# A nanobody against the helical face of an NTF2 family protein

How does a binder cover a hydrophobic patch that is hemmed in by charge? On this nuclear transport factor 2 family protein from Actinomycetes, short helices present leucines, a proline and a tryptophan, with aspartates to one side and a loop bearing lysine and arginine to another. A nanobody has to bury the nonpolar surface while leaving each charged group with a partner or with water.

The target sequence is: MRITVPDDCGNSPRNLLVSQLSVDWAAGNLDDVRAWLADDVRWEVLGDPGRDVEGALSLPRDVQEVEVYTAINHGKAASCNGCLVTPTEQIDFCHVFRFSGVAKTARIVHIRTYLVRS

The starting nanobody, numbered sequentially rather than by an antibody scheme, is: QVQLVESGGGLVQPGGSLRLSCAASGFTILVASVGWFRQDPGKEREFVAALAVLDGETAYADSVKGRFTISRDNAKNTLYLQMNNPKPEDTAVYYCARFFGPGDYGGSSTPSYWGQGTQVTVSS

This is the structural model for those sequences.
């Protein structure tokens, strides 16, 4: 899988973290993503109310390329957007994360994911 | 793809020094907990040293404390193990590894990725 992450100065470690989490999600490195999730995490994929956390974790399949566009954070919130390329489609994604606190080791308690397929 | 590539292994005399390198690709070493393990033939891999995610706190196995130093160069995306005063019992294949999650290398001690390993031989 080809990985592109912007060379901007994300001086905030949380921006780097959510970029890496998005890359791990795209690559199917699910244990690495799961390890950042709180035990009672909520993961909402917009328009897909029946999907549980494991379904959201394993949503990307056969990803050949991932590109991260932007990562931002403020307080307990962070967001990362980009795109996935598979043999059959391109999927633009945006994850909005909420952490349990501002500590570096705080776990993710909520993710809202927006997908646009083309 | 996540890759870890070790280099710098070889033959070293007791009391000498050797520096191992691990070039990482497919992730940024700044936001990962990373470390070194080693394996004698016929034994399980054992922990040597780790850097914790985000704050760079270090941990060492008791057998290497004061002799080995873990460090990183974030600009080169490279992890190092400086091996000073090596002993014959330090002879092993050394592996670079990436751990799960935000904690210390502790409770989930199974790394998510491994390098291919580099042989270190300390002459007796």
């Amino acid at each position: 899988m080809r990985i592109t992450v912007p060379d901007d100065c994300g001086n905030s470690p949380r921006n780097l973290l959510v970029s890496q989490l998005s890359v791990d999600w795209a690559a199917g490195n699910l244990d690495d993503v799961r390890a950042w999730l709180a035990d009672d995490v909520r993961w909402e994929v917009l328009g897909d109310p029946g999907r549980d956390v494991e379904g959201a974790l394993s949503l990307p399949r056969d990803v050949q390329e991932v590109e991260v566009y932007t990562a931002i954070n403020h307080g307990k919130a962070a967001s990362c957007n980009g795109c996935l390329v598979t043999p059959t489609e391109q999927i633009d994604f945006c994850h909005v994360f909420r952490f349990s606190g501002v500590a570096k080791t705080a776990r993710i308690v909520h993710i809202r994911t927006y997908l646009v397929r083309s | 793809q996540v890759q870890l590539v070790e280099s710098g292994g070889g033959l070293v005399q007791p009391g000498g020094s050797l520096r191992l390198s691990c070039a990482a690709s497919g992730f940024t070493i700044l936001v990962a907990s990373v470390g070194w393990f080693r394996q004698d033939p016929g034994k399980e891999r054992e922990f040597v040293a780790a850097l914790a995610v985000l704050d760079g706190e270090t941990a060492y196995a008791d057998s290497v404390k004061g002799r080995f130093t873990i460090s990183r160069d974030n600009a080169k995306n490279t992890l190092y193990l400086q091996m000073n005063n090596p002993k014959p019992e330090d002879t092993a294949v050394y592996y670079c590894a990436r751990f799960f999650g935000p904690g210390d290398y502790g409770g989930s001690s199974t790394p998510s990725y491994w390098g291919q390993g580099t042989q270190v031989t300390v002459s007796s």

All structures and outcomes here are computed, not measured, and real binding may differ.

At the start, the binder's CDR1 lays Leu30 against target Leu16, and Val31 against target Leu16, Leu17 and Gln20. Leu54 in CDR2 meets target Pro13 and Lys104. In CDR3, Arg98 forms salt bridges with target Asp24 and Asp32, Phe100 lies over target Asp31 and Asp32, and Ser112 hydrogen-bonds to that same Asp32. Binder Pro102 rests against target Trp36, Thr105 and Arg107. Each variant is made from the best design so far, called the template, and every mutation is in the binder.

## CDR3 beside the tryptophan and the aspartates

P102G is predicted to weaken binding greatly. The proline's contacts with target Trp36, Thr105 and Arg107 have no counterpart to inspect, because the variant cannot be placed reliably on the target. Glycine removes a ring well suited to lying against an indole and also frees the backbone, and either change could be the cause.

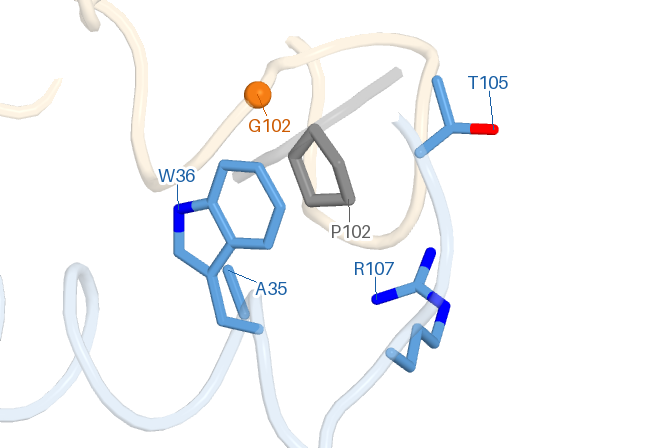
P102G laid onto the template's pose near target Ala35, Trp36, Thr105 and Arg107, with the old side chain gray, the new residue orange and the target's residues blue. Dashes in these pictures mark polar contacts in a single prediction; the discussion ignores those that don't recur across predictions.

The combination of L54D, P102K and Y113L ranks far worse. Charges replace the leucine beside target Pro13 and the proline beside target Trp36, while the CDR3 tyrosine had only grazed target Asn29 and Asp32. No dependable binding mode emerges. Putting charge against nonpolar surface is a plausible cost, but the mutations cannot be judged separately.

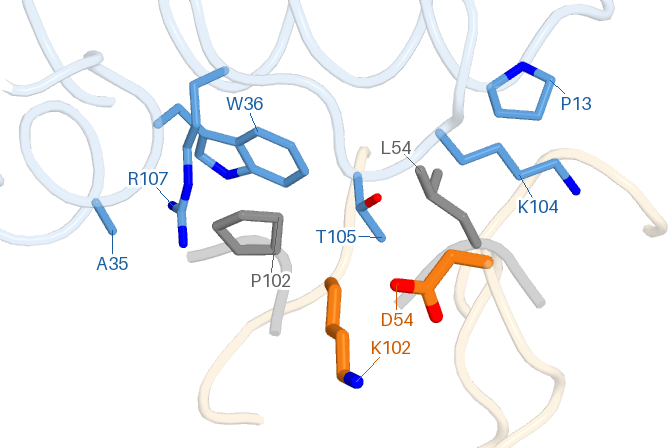
L54D and P102K with target Pro13, Ala35, Trp36, Lys104, Thr105 and Arg107.

S112W leaves predicted binding about the same. The serine's hydrogen bond to target Asp32 gives way to tryptophan contact with target Asp31, and the backbone of binder Gly26 gains a hydrogen bond to target Asn29. The gains and the loss may simply cancel. The starting design remains the template.

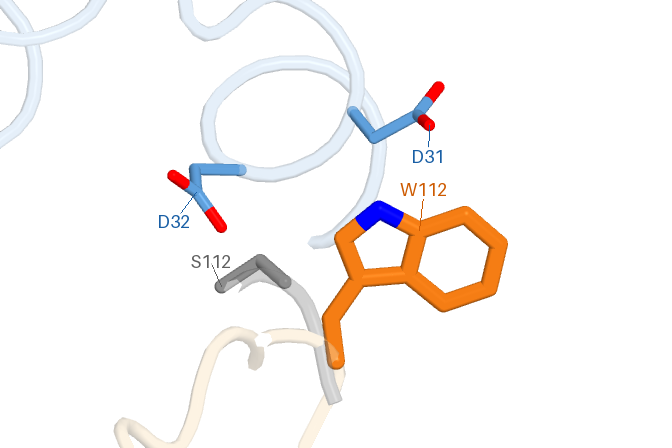
S112W beside target Asp31 and Asp32.

## The rim of the interface

Together, T28V, D55E and P111V are predicted to strengthen binding. Thr28 in CDR1 had only brushed target Gln20, Asp55 in CDR2 had done likewise with target Lys104, and Pro111 in CDR3 had no lasting contact. None of the replacements touches the target consistently in this variant, so the contacts do not explain the gain. All three mutations pass into the new template.

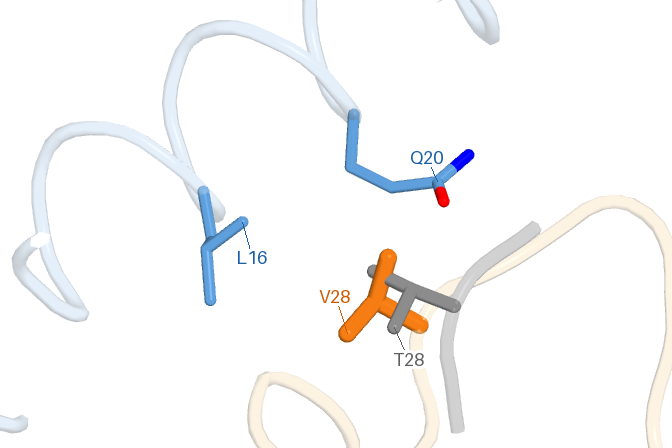
T28V near target Leu16 and Gln20.

## CDR2 and CDR3 along the basic loop

With L54R, P102A and S112L, predicted binding is much weaker. In the template these positions supply contact with target Pro13, the fit against target Trp36 and a hydrogen bond to target Asp32. The variant's placement is too uncertain to show what survives. Losing the proline is a reasonable suspect, given the glycine result, though an arginine near the target's basic loop or the missing serine hydroxyl could contribute.

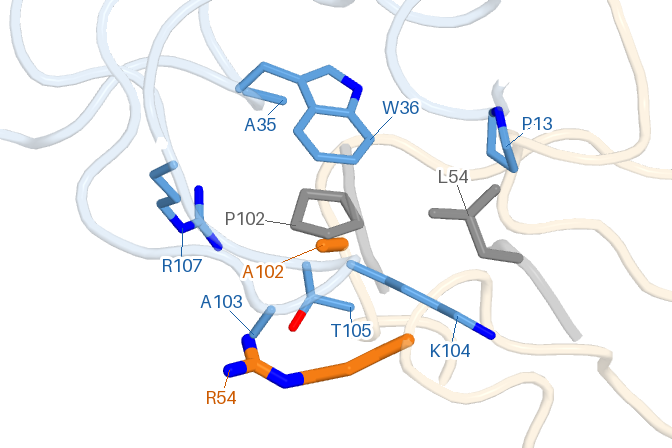
L54R and P102A laid onto the template's pose, among target Pro13, Trp36, Lys104, Thr105 and Arg107.

P102M on its own ranks worse. Methionine still reaches target Trp36 and picks up Lys104, but it gives up Thr105 and Arg107. A flexible hydrophobic chain apparently cannot reproduce what the compact ring does here.

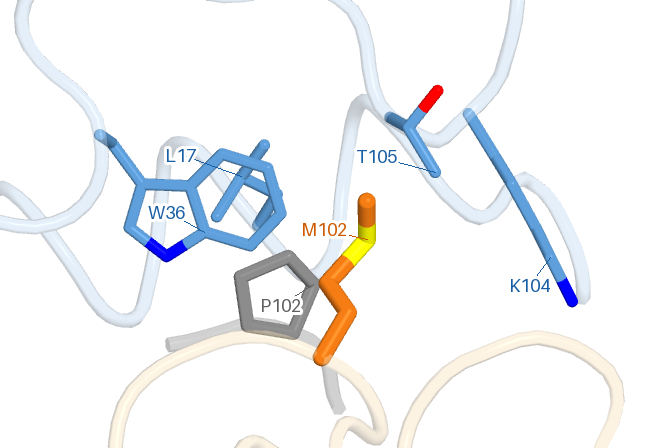
P102M with target Leu17, Trp36, Lys104 and Thr105, the old binder laid onto the new pose.

For P102L, the predicted effect is also negative. Leucine keeps target Trp36 and Thr105 but loses Arg107. Since both methionine and leucine touch the tryptophan and still fall short, hydrophobicity alone seems insufficient. Proline's shape, or its restraint of the CDR3 backbone, probably matters too.

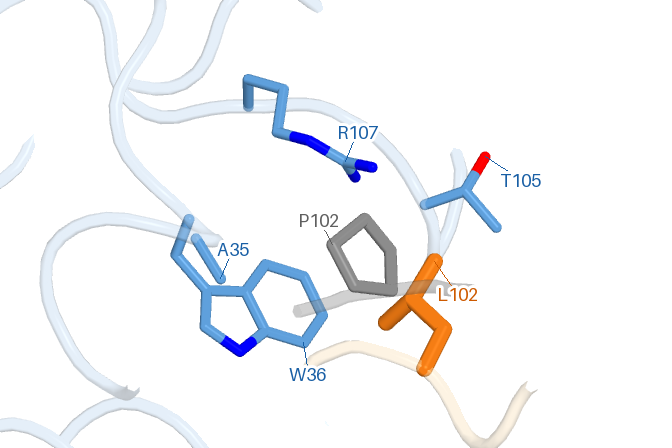
P102L against target Ala35, Trp36, Thr105 and Arg107.

L54S ranks about level with the template. Serine meets target Pro13 as the leucine did, which suggests that a large hydrophobic side chain is dispensable at this CDR2 position, at least in this background. The template keeps Leu54.

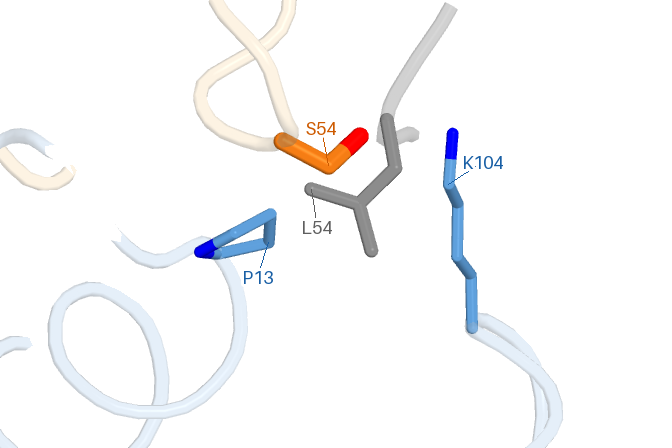
L54S beside target Pro13 and Lys104.

## CDR1 on the leucine-bearing helix

V31R has a large negative predicted effect. The template's valine sits against target Leu16 and Gln20, whereas the arginine variant finds no convincing position on the target. A likely reason is that a guanidinium group is costly to strip of water on so nonpolar a surface.

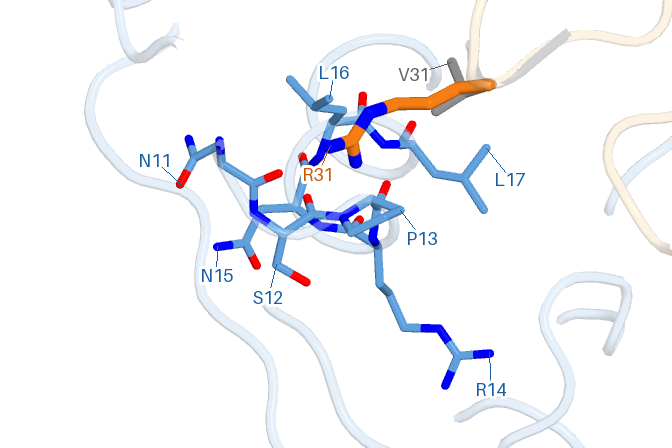
V31R laid onto the template's pose, along the target stretch from Asn11 to Leu17.

V31M is predicted to strengthen binding. Methionine retains target Leu16 and Gln20 and extends to Val5, Cys9 and Ser19, although elsewhere binder Phe100 loses touch with target Asp32. The site appears to have room for a longer side chain if it is uncharged, and an unbranched thioether can follow surface that valine is too short to reach. Met31 joins the template.

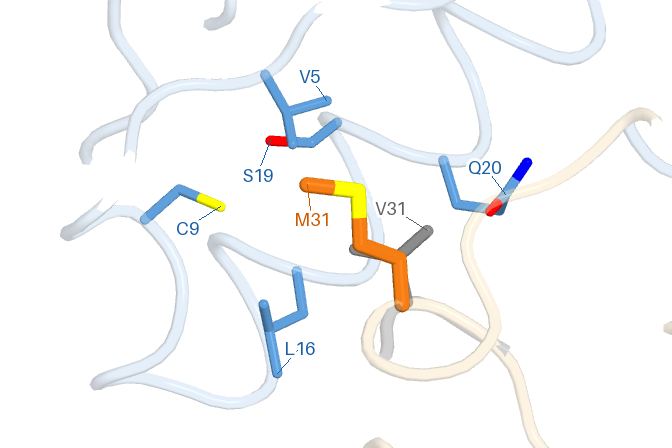
V31M with target Val5, Cys9, Leu16, Ser19 and Gln20, the old binder laid onto the new pose.

## CDR3 on the tryptophan-bearing helix

F100L ranks better. By this stage the phenylalanine contacts only target Ala35, and leucine holds that contact while recovering the one with Asp32. The smaller, branched side chain may settle against the helix more easily than a flat aromatic ring. Leu100 is carried forward.

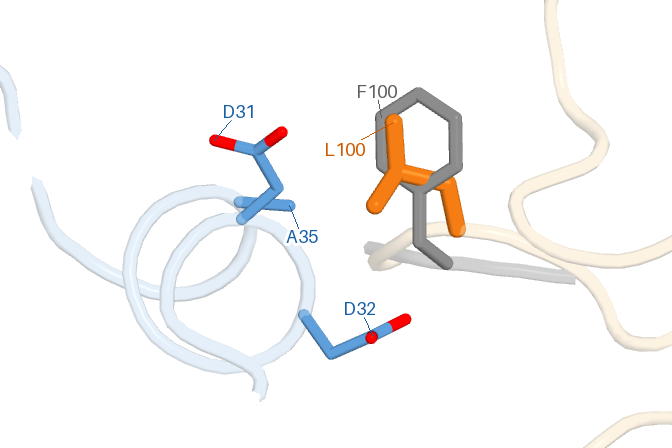
F100L against target Asp31, Asp32 and Ala35.

P102G, now made in this template, gives weaker predicted binding. Where proline engages target Trp36, Thr105 and Arg107, glycine only skims the tryptophan. The penalty is smaller than in the starting design and the complex can still be placed, perhaps because the mutations accumulated since then help hold the binder in position.

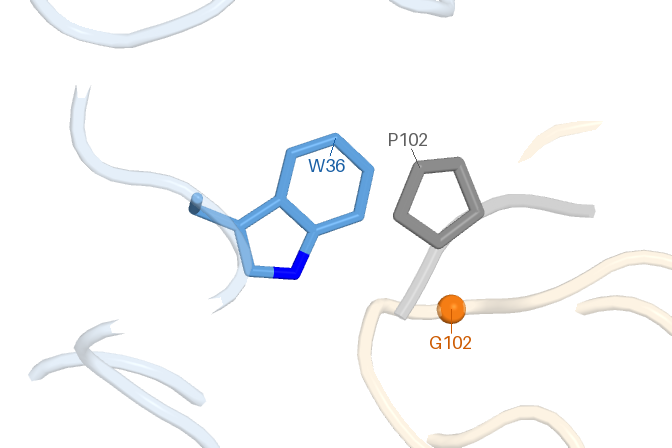
P102G near target Trp36, the old binder laid onto the new pose.

## CDR2 and its neighboring loops

A52S makes no appreciable difference to the ranking. Neither alanine nor serine at this CDR2 position is in sustained contact with the target. Binder Val28, which by now touches target Val5, loses that contact, and binder Leu54 loses target Pro13, hinting that neither interaction is decisive. The template is unchanged.

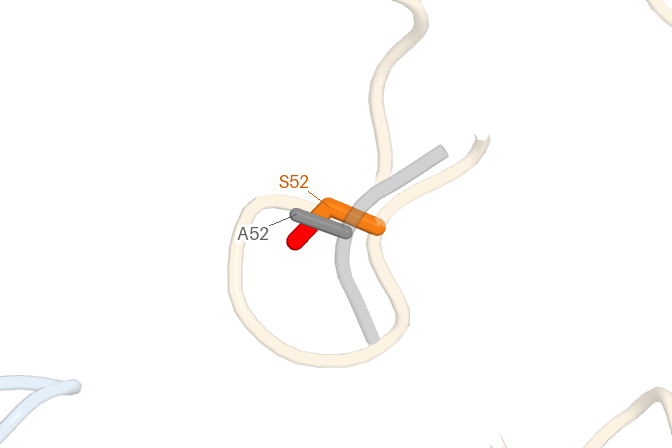
A52S, with no target residue close enough to be drawn.

S33Q, L54Y and Y113K together are predicted to weaken binding. In CDR1, Ser33 had no regular contact, and glutamine makes only glancing ones with target Gln20 and Trp36. Leu54 in this template reaches target Pro13, Leu17, Trp36 and Lys104, of which tyrosine keeps just Pro13 and Lys104. Tyr113 now both leans on and hydrogen-bonds to target Asp32, yet lysine fails to engage it despite the complementary charge. Binder Arg98 gains contact with that aspartate, while Val28 loses target Val5. The losses at positions 54 and 113 are plausible causes, but neither is isolated.

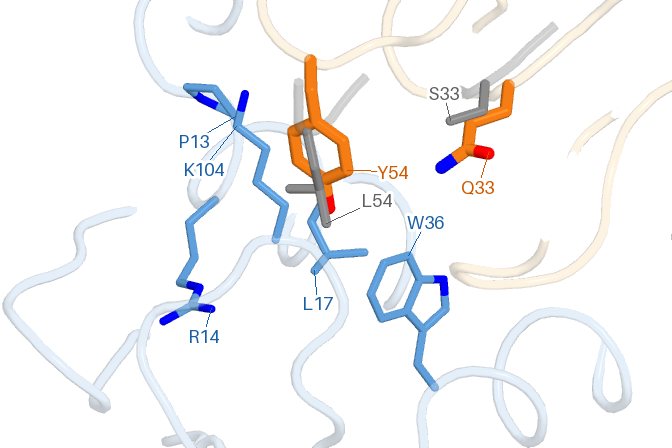
L54Y and S33Q with target Pro13, Arg14, Leu17, Trp36 and Lys104.

The variant carrying M31N, V53W and P102F ranks far worse. Asparagine keeps target Leu16 and Gln20 but lacks methionine's reach to Val5 and Ser19. In CDR2, tryptophan trades valine's contact with target Leu16 for Pro13, Leu17 and Trp36. Phenylalanine holds target Trp36 and Thr105, exchanging Arg107 for Lys104.

The changes spread further. Binder Val28 and Leu30 leave target Val5 and Leu16 respectively, and Tyr113 loses its hydrogen bond to target Asp32. Meanwhile binder Arg98 gains contact with that aspartate, and the Gly26 backbone hydrogen-bonds to target Asn29. This pattern suggests that the binder shifts to accommodate the bulky rings, though no single mutation can be blamed.

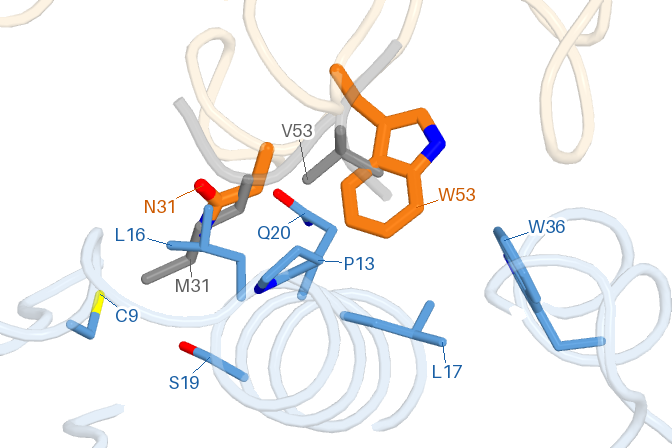
M31N and V53W with target Cys9, Pro13, Leu16, Leu17, Ser19, Gln20 and Trp36.

## The interface as a whole

The best design carries T28V, V31M, D55E, F100L and P111V. It ranks far better than the start, and its interface is predicted with confidence.

Its sequence is: QVQLVESGGGLVQPGGSLRLSCAASGFVILMASVGWFRQDPGKEREFVAALAVLEGETAYADSVKGRFTISRDNAKNTLYLQMNNPKPEDTAVYYCARFLGPGDYGGSSTVSYWGQGTQVTVSS

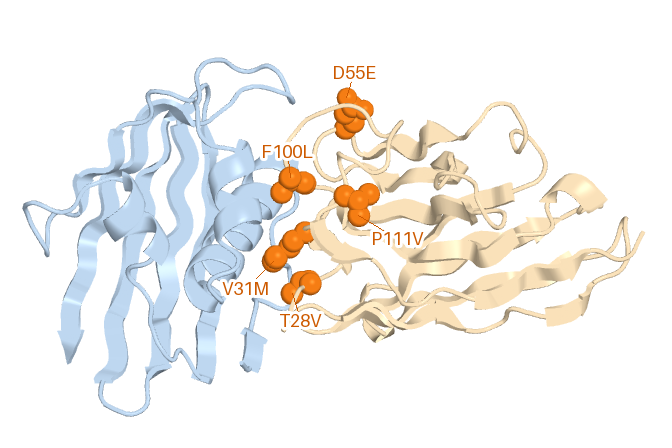
The final complex, with the target pale blue, the binder pale orange and the side chains that differ from the start as orange spheres.

The predictions favor nonpolar side chains of particular shapes at three binder positions. Position 102 prefers proline against target Trp36, Thr105 and Arg107, with glycine, methionine and leucine each ranking lower. Position 31 prefers a long, flexible, uncharged chain, methionine, stretching from target Leu16 and Gln20 to Val5. Position 100 prefers leucine to phenylalanine against target Asp32 and Ala35.

Around these, binder Leu30 and Val53 cover target Leu16, and Leu54 lies by target Pro13, where serine is also tolerated. The target's acidic edge has polar partners in the modelled complex: binder Arg98 pairs with Asp24, while binder Ser112 and Tyr113 hydrogen-bond to Asp32, though the serine can be exchanged for tryptophan with little predicted effect. Val28, Glu55 and Val111 are supported only as a group.

The predictions argue most clearly against replacing Pro102 and against putting arginine at position 31. More tentatively, since the evidence comes from combined mutations, they disfavor large aromatic rings at positions 53 and 54, charge at position 54 and the loss of Tyr113.